# Replacements in a minibinder against an Aurantimonas MerR family regulator

The target is a MerR family transcriptional regulator from Aurantimonas, possibly a single domain of it.

Target sequence: MNLAIGDLSRRTGVKIPTIRYYEEIGLLPAPPRSAGNRRLYGEAHLRRLGFVRHARELGFDIEAIRELLDLAGHPTRPCAKADEIATAHLADIDRKRSEEHTS

Starting binder: MDELDKFLEEAKKLRGEVAKVKDDPEKKKEVKNKLFEFAKEAKEKGKSRKEVKKFIILVIILMIIFVYNSGDDKEIIKELDKLKEEIKQ

Predicted structure:
């Protein structure tokens, strides 16, 4: 599977500038290059972008998403790390709930 | 061993199954059903509202790893949206 960035954007619902931002900050790995200037995205990029999109929609910040990707790539890693991520996310949810109350 | 430790041990077993889901439709369906059952257990096993929310977030983490390993699944995405609302309350 080789997708242009426009096809990747349409399939995932993630805008092209956001995809480029995720590449820049390392959440999405740099795709293989064709001859010339085209980035070629594969199934792994599609799945990873979907992961990042869903995690962002669920309220996880970028640093939490880095840790989640690391956890996903190391299936034997202790669940204590998942507990740390969950604890931090719960605290973030409580903070946002306070901000929502003032609106 | 408290309820959090017991839940984390179950989560570890299920994460192992999620990590092994590839392009096998039967395995994918089996693991998906286990994720939905685990979400139900998260709500039943917590002794406090805060503990239930943490358990739900752990389920959310497993579900998004499932989507990462096996691709989007409309039922999982719908459940994730529902779980997100539950932890906001």
């Amino acid at each position: 599977m080789n997708l242009a960035i426009g096809d990747l954007s349409r399939r995932t619902g993630v805008k092209i500038p956001t995809i480029r931002y995720y590449e820049e900050i390392g959440l999405l790995p740099a795709p293989p290059r064709s001859a010339g200037n085209r980035r070629l995205y594969g199934e792994a990029h599609l799945r990873r972008l979907g992961f990042v999109r869903h995690a962002r929609e669920l309220g996880f910040d970028i640093e939490a998403i880095r840790e989640l990707l690391d956890l996903a790539g190391h299936p034997t890693r202790p669940c204590a790390k998942a507990d740390e991520i969950a604890t931090a996310h719960l605290a973030d949810i409580d903070r946002k709930r306070s901000e929502e109350h003032t609106s | 061993m408290d309820e959090l430790d017991k839940f984390l041990e179950e989560a570890k077993k299920l994460r192992g199954e999620v990590a092994k889901v590839k392009d096998d439709p039967e395995k994918k369906k089996e693991v998906k059903n286990k994720l939905f059952e685990f979400a139900k257990e998260a709500k039943e096993k917590g002794k406090s509202r805060k503990e239930v929310k943490k358990f739900i977030i752990l389920v959310i983490i497993l579900m998004i790893i499932f989507v990462y390993n096996s691709g989007d699944d409309k039922e999982i995405i719908k459940e994730l949206d529902k779980l997100k609302e539950e932890i906001k309350q």

Every structure and outcome here is a model's prediction, and none is a laboratory measurement.

Mutant 1. R15→L and Y68→R are made together. In the starting binder, R15 of helix 1 lies against target L71, P75 and R77 and hydrogen bonds to the backbone of the last two, while Y68 of helix 3 rests on target R47, R48, F51 and A72. The calculation strongly disfavors the pair, and the starting design remains the incumbent. The model cannot place this mutant reliably. Leucine cannot make the arginine's hydrogen bonds, and an arginine at 68 would bring positive charge toward two target arginines, so either replacement could be responsible.

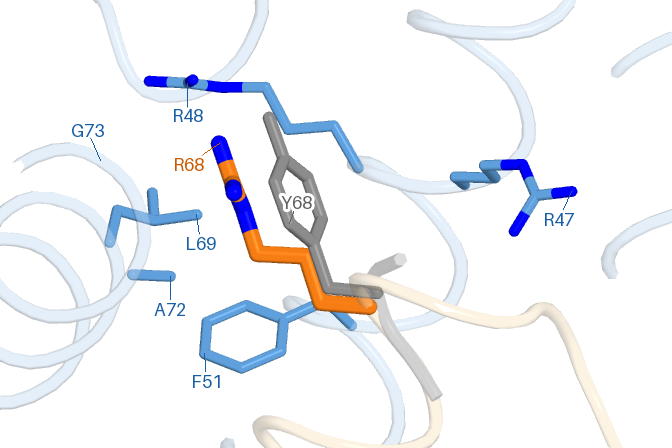
Y68→R near target R47, R48, F51 and A72, with the old side chain gray, the new one orange and target residues blue. Here and below, any dashes link polar atoms that lie close in one sampled model; the text follows the consensus of the predictions, so the two can differ.

Mutant 2. L8→P replaces a helix 1 residue touching target D83, and K53→S replaces a helix 3 lysine that lies on target L90, near the like charge of R97. Predicted affinity is essentially unchanged, so neither is kept. P8 has no persistent target contact, S53 only grazes L90, and binder I87 gains a backbone hydrogen bond to target R97. The old contacts may matter little, or relief of charge repulsion may offset their loss.

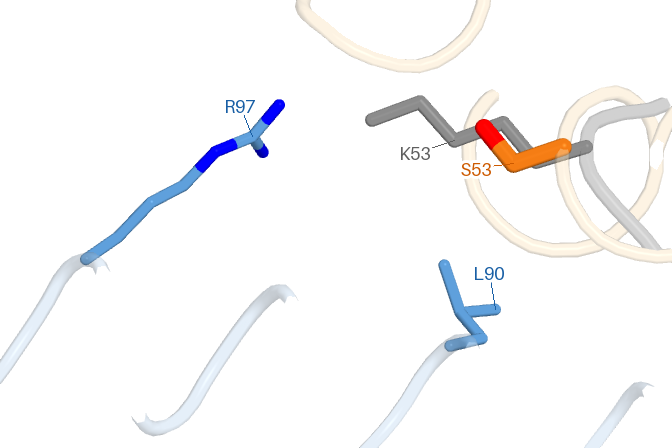
K53→S beside target L90 and R97.

Mutant 3. The replacements are I57→H and D72→M. Binder I57, in helix 3, sits against target A86, H89 and L90, and D72, in the following loop, hydrogen bonds to target H54. The mutant scores far below the incumbent and is dropped. No dependable bound structure emerges. A polar ring probably suits the largely nonpolar site at 57 poorly, and methionine gives up the aspartate's hydrogen bond, but the two effects cannot be separated.

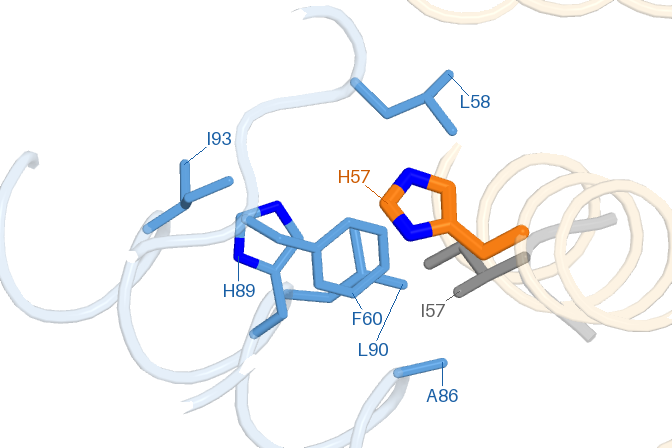
I57→H among target A86, H89, L90 and I93.

Mutant 4. I64→L and N69→F both fall in helix 3, where I64 touches target F51 and N69 makes a backbone hydrogen bond with target R47. This mutant outperforms the incumbent in silico, and both replacements are carried forward. L64 contacts target F51, H54, A55, L58 and F60, whereas F69 merely brushes R47 and A72. Binder Y68 trades target R47 for L69. Leucine branches farther from the backbone than isoleucine, which may let it reach into this mostly hydrophobic pocket, although this mutant alone cannot divide the credit.

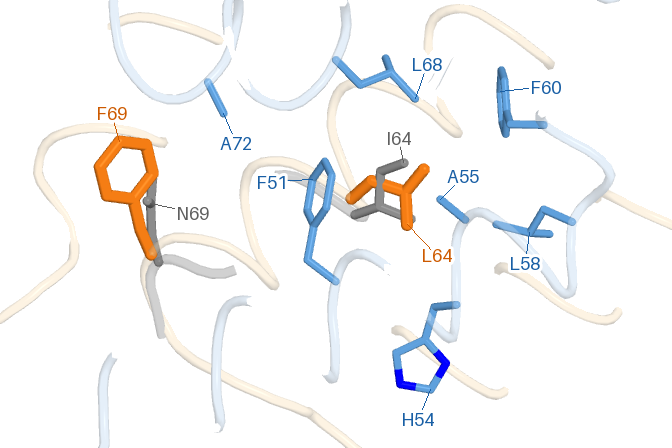
I64→L and N69→F with target F51, H54, A55, L58, F60 and A72.

Mutant 5. L64→V changes only the binder residue in the pocket formed by target F51, H54, A55, L58 and F60. Predicted affinity is lower, and leucine stays. V64 reaches F51 alone, and binder R15 loses hydrogen bonds to the backbone of target L71 and H74. New contacts from binder I60 to target L58 and from Y68 to target R48 do not compensate. Valine is just as nonpolar in character but shorter, so the likely cost is an underfilled pocket.

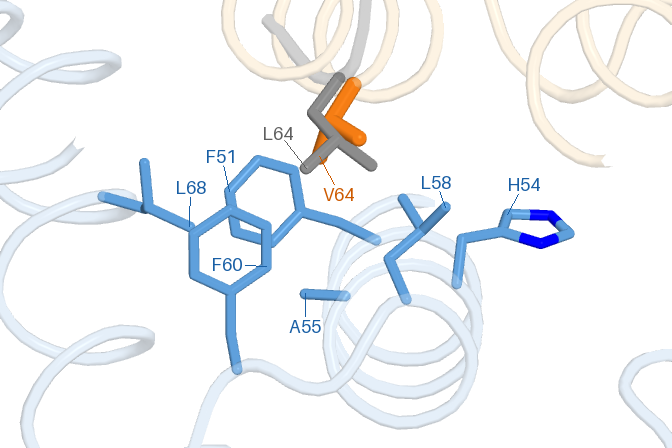
L64→V with target F51, H54, A55, L58 and F60.

Mutant 6. Y68→Q is paired with D72→L. The incumbent's Y68 lies against target F51, L69 and A72, and its D72 hydrogen bonds to target H54. The result is a predicted loss, and the incumbent stands. Q68 retains only F51, and L72 touches target G50 in place of the hydrogen bond. Binder I60 shifts from target F60 to L58, L80 leaves target L58, and D81 approaches the like charge of target E57. Losing the ring's broad surface, the polar contact, or both may unsettle this end of the interface.

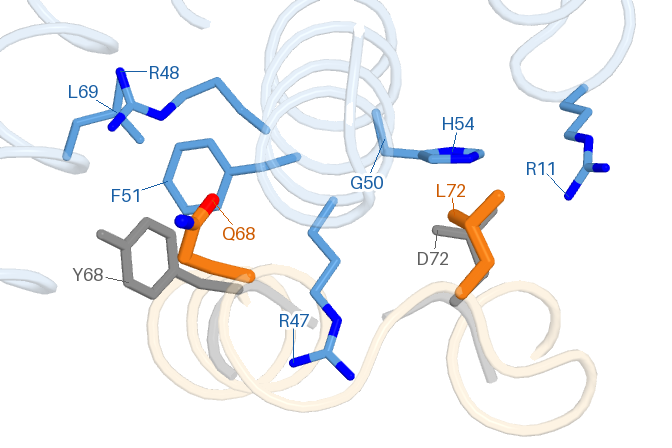
Y68→Q and D72→L near target R47, G50, F51, H54 and L69.

Mutant 7. E41→K reverses a charge in binder helix 2, at a residue with no lasting target contact. It scores level with the incumbent and is not adopted. K41 makes no steady contact either, so its charge is presumably too remote to matter.

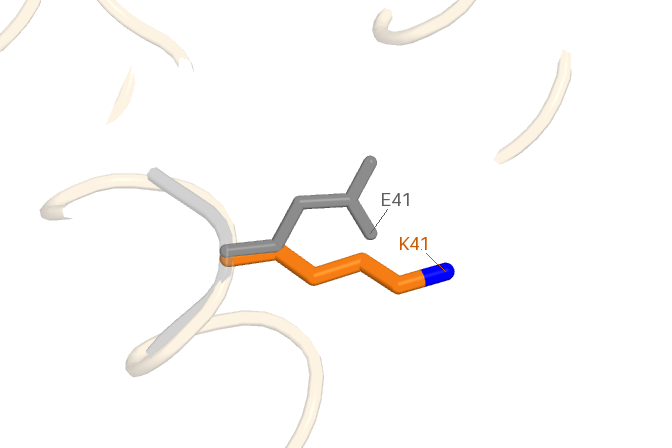
E41→K, with no target residue close enough to draw.

Mutant 8. Y68→V replaces the ring lying on target F51, L69 and A72, and Q89→E replaces the binder's last residue, which lightly touches target R97. The calculation disfavors this mutant, so the incumbent is retained. V68 holds only F51, and E89 forms no salt bridge with R97. Binder V67 gains target F51, but I60 loses target F60 and L80 loses target L58. Those losses also accompany Q68, which suggests, without isolating it, that the tyrosine helps seat the binder.

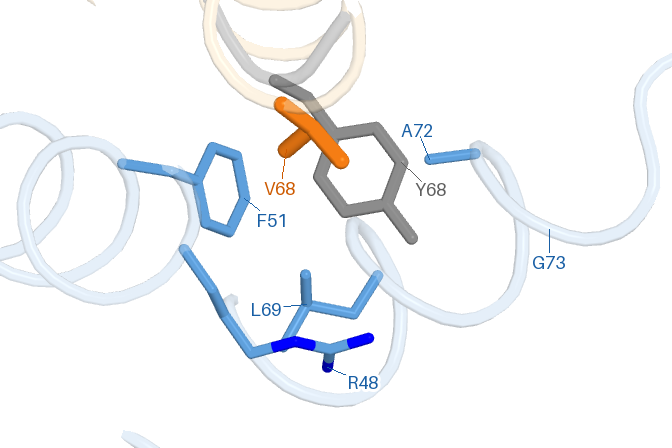
Y68→V with target R48, F51, L69 and A72.

Mutant 9. L64→I restores the starting residue in the pocket between target F51 and F60, while Q89→K alters the terminal residue that skims target R97. The pair underperforms in silico and is set aside. I64 touches F51 and L58 but misses H54, A55 and F60, and K89 remains marginal. Binder K54 no longer rests on target T87, nor Y68 on target L69. Since isoleucine and leucine are the same size, side-chain shape at 64 is the likeliest explanation.

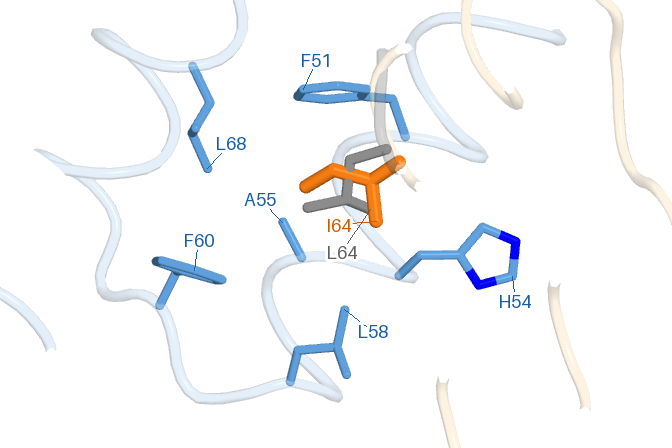
L64→I with target F51, H54, A55, L58 and F60.

Mutant 10. L64→Y puts an aromatic residue where the binder's leucine meets target F51, H54, A55, L58 and F60. Predicted affinity is much lower, and the replacement is rejected. The model finds no reliable docking arrangement. Tyrosine is probably too long and rigid for the pocket, and its hydroxyl may lack a partner there.

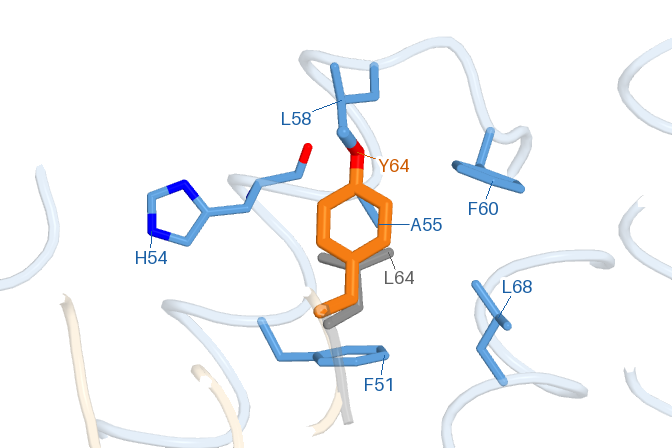
L64→Y amid target F51, H54, A55, L58 and F60.

Mutant 11. L64→N changes the same pocket residue, and K84→R changes a helix 4 lysine that lies on target L58 and hydrogen bonds to the backbone of target E57. The predicted loss is large, and neither is kept. R84 preserves the lysine's contacts, but N64 touches only F51. Binder R15 also loses its contact with target R77 and its hydrogen bonds to the L71 and H74 backbone. Asparagine is the likelier cause, since it resembles leucine in outline but offers a polar amide to a hydrophobic site.

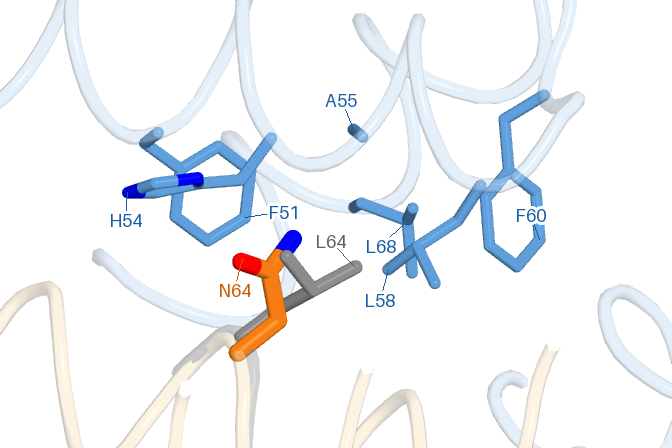
L64→N with target F51, H54, A55, L58 and F60.

Mutant 12. A19→Y and V67→L enlarge two binder residues. A19, in helix 1, has no consistent target contact in the incumbent, and V67, in helix 3, just reaches target F51 and H54. The calculation favors the pair, which becomes the new incumbent. Y19 hydrogen bonds to the backbone of target L71 and lies against A72 and P75, while L67 settles on target H54. Binder R15 gives up target P75, and Y68 gives up target L69. Both larger side chains appear to bridge gaps at the rim, so either or both may supply the gain.

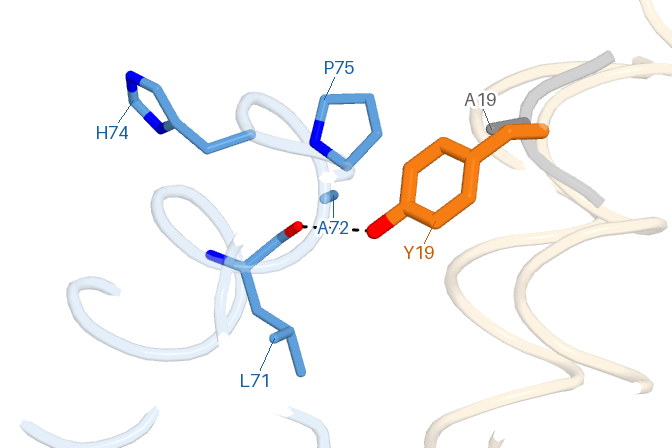
A19→Y beside target L71, A72, H74 and P75.

Mutant 13. L80→T changes a helix 4 residue resting on target L58. It scores below the incumbent, so leucine is retained. T80 still touches L58, but binder L67 loses its contact with target H54 and D72 loses its hydrogen bond to it. A smaller, more polar residue may support this corner of the binder less well.

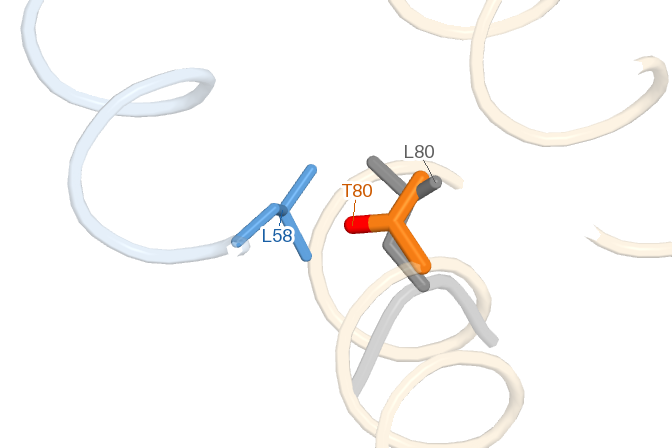
L80→T next to target L58.

Mutant 14. K22→G removes a helix 1 lysine near the like charge of target R47, and Q89→K replaces the terminal residue, now making a backbone hydrogen bond with target R97. The calculation is indifferent, and the incumbent stays. G22 has no regular target contact, and K89 keeps the hydrogen bond, which does not require a particular side chain. Any repulsion relieved at 22 may be small, or offset by glycine's poor helix propensity.

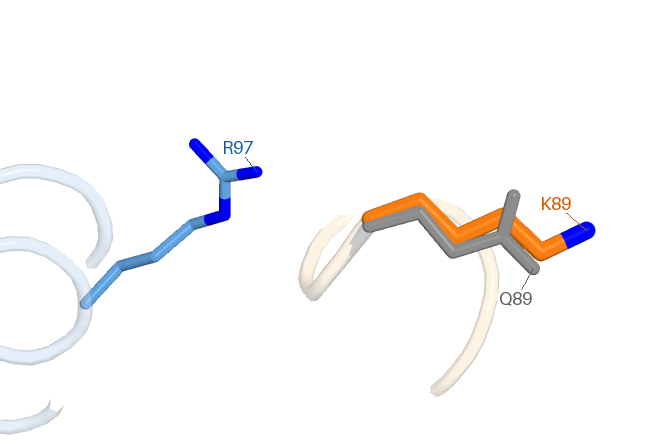
Q89→K beside target R97.

Mutant 15. Q89→K is made alone, at the binder residue whose backbone bonds to target R97. Predicted affinity is about the same, and glutamine stays. This time K89 makes only glancing contact with R97. The terminus seems to contribute little, which also points to position 64 as the source of the loss in mutant 9.

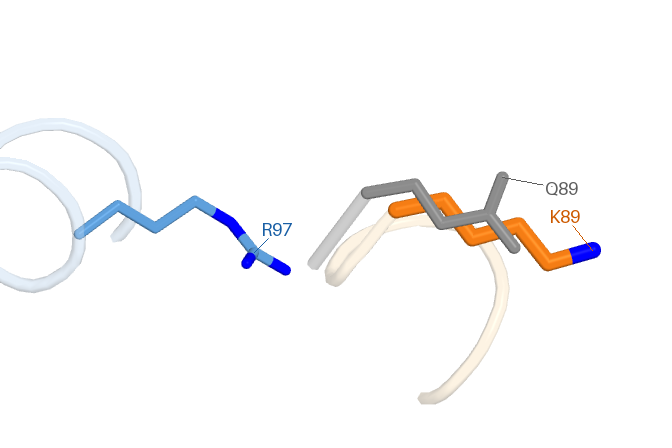
Q89→K with target R97.

Mutant 16. A11→R lengthens a helix 1 residue that only skirts target C79. The outcome is a predicted gain, and R11 joins the incumbent. It lies along C79 and forms a salt bridge with target D83. Binder K54 loses its own salt bridge to D83, L8 leaves that residue, and I61 leaves target A86. Arginine probably wins the exchange by providing both a nonpolar stem for the cysteine and a charged tip for the aspartate.

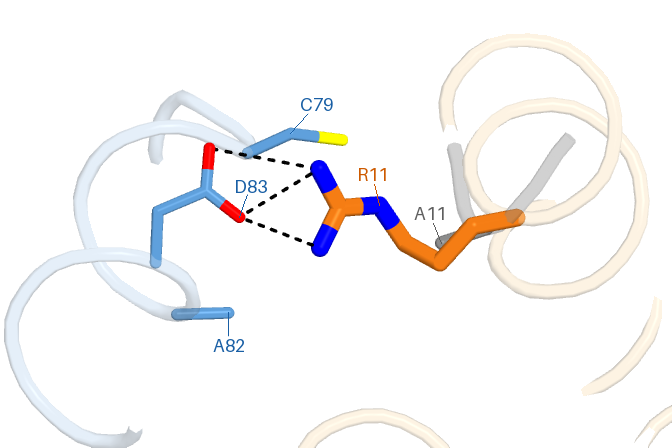
A11→R with target C79, A82 and D83.

Mutant 17. K50→E reverses the charge of a helix 3 residue lying against target L90. The mutant neither gains nor loses in silico and is not carried forward. E50 leaves L90 and sits near the like charge of target D94. These contacts would suggest a loss and do not explain the tie, though an exposed edge position may simply be forgiving.

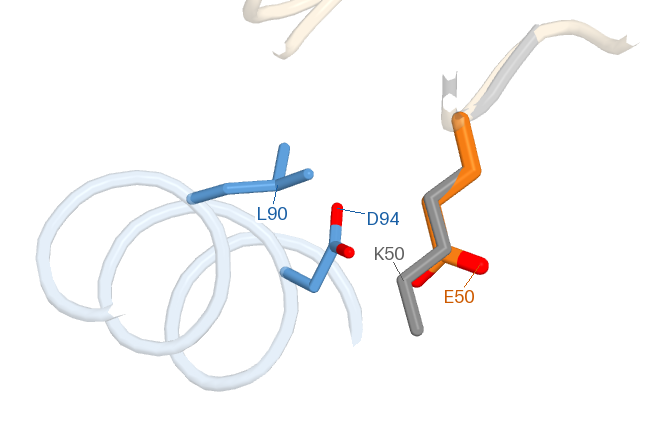
K50→E near target L90 and D94.

Mutant 18. I61→L changes a helix 3 residue in contact with target L68 and I85. Predicted affinity is lower, and isoleucine stays. L61 keeps both contacts and adds target F60 and A82, and binder Y68 regains target L69. However, L64 loses target F60 and K50 loses target L90. The new leucine may compete with L64 for F60, so a wider reach at one position need not improve the whole interface.

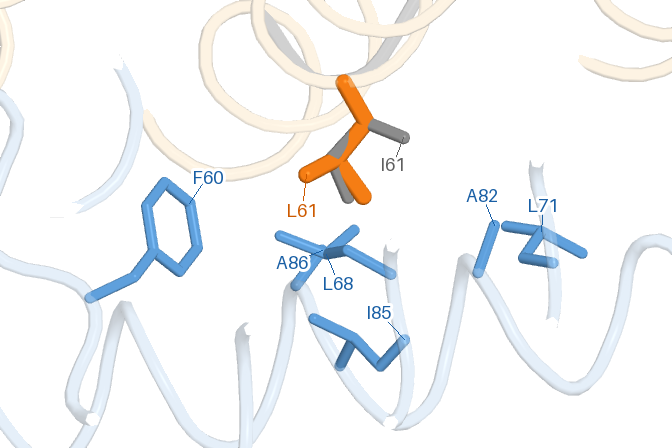
I61→L among target F60, L68, A82 and I85.

The best design overall is mutant 16, which carries A11→R, A19→Y, I64→L, V67→L and N69→F. It scores far above the starting binder, and its interface is predicted with confidence.

Final binder: MDELDKFLEERKKLRGEVYKVKDDPEKKKEVKNKLFEFAKEAKEKGKSRKEVKKFIILVIILMLIFLYFSGDDKEIIKELDKLKEEIKQ

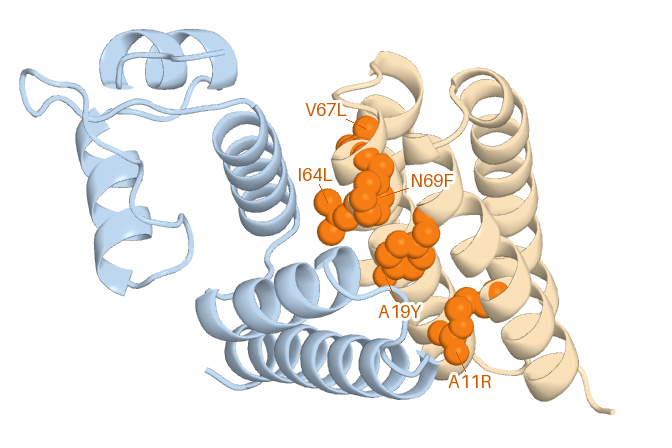
The final complex, with the target pale blue, the binder pale orange and side chains that differ from the start shown as orange spheres.

The predictions favor a hydrophobic face on binder helix 3, with I57, L58, I60, I61, L64 and I65 fitted against the target's helices and F60. Position 64 has the best-supported preference: leucine fills the pocket of target F51, H54, A55, L58 and F60, while designs with shorter, β-branched, aromatic or polar residues there all score lower. Position 61 prefers isoleucine to leucine, so shape has to be chosen site by site. In helix 4, leucine is favored over threonine at 80, against target L58.

Around this core, the calculation favors long side chains that combine surface contact with a polar bond, most clearly R11 at target C79 and D83. Y19 at the target L71 backbone and L67 on target H54 are favored as a pair. Binder R15, I57, Y68 and D72 are best retained, with the caveat that each is replaced only in double mutants. The predictions argue against polar residues in the core, shrinking the ring at 68, and crowding L64. The changes tried at binder positions 8, 22, 41, 50, 53 and 89 offer no computed benefit.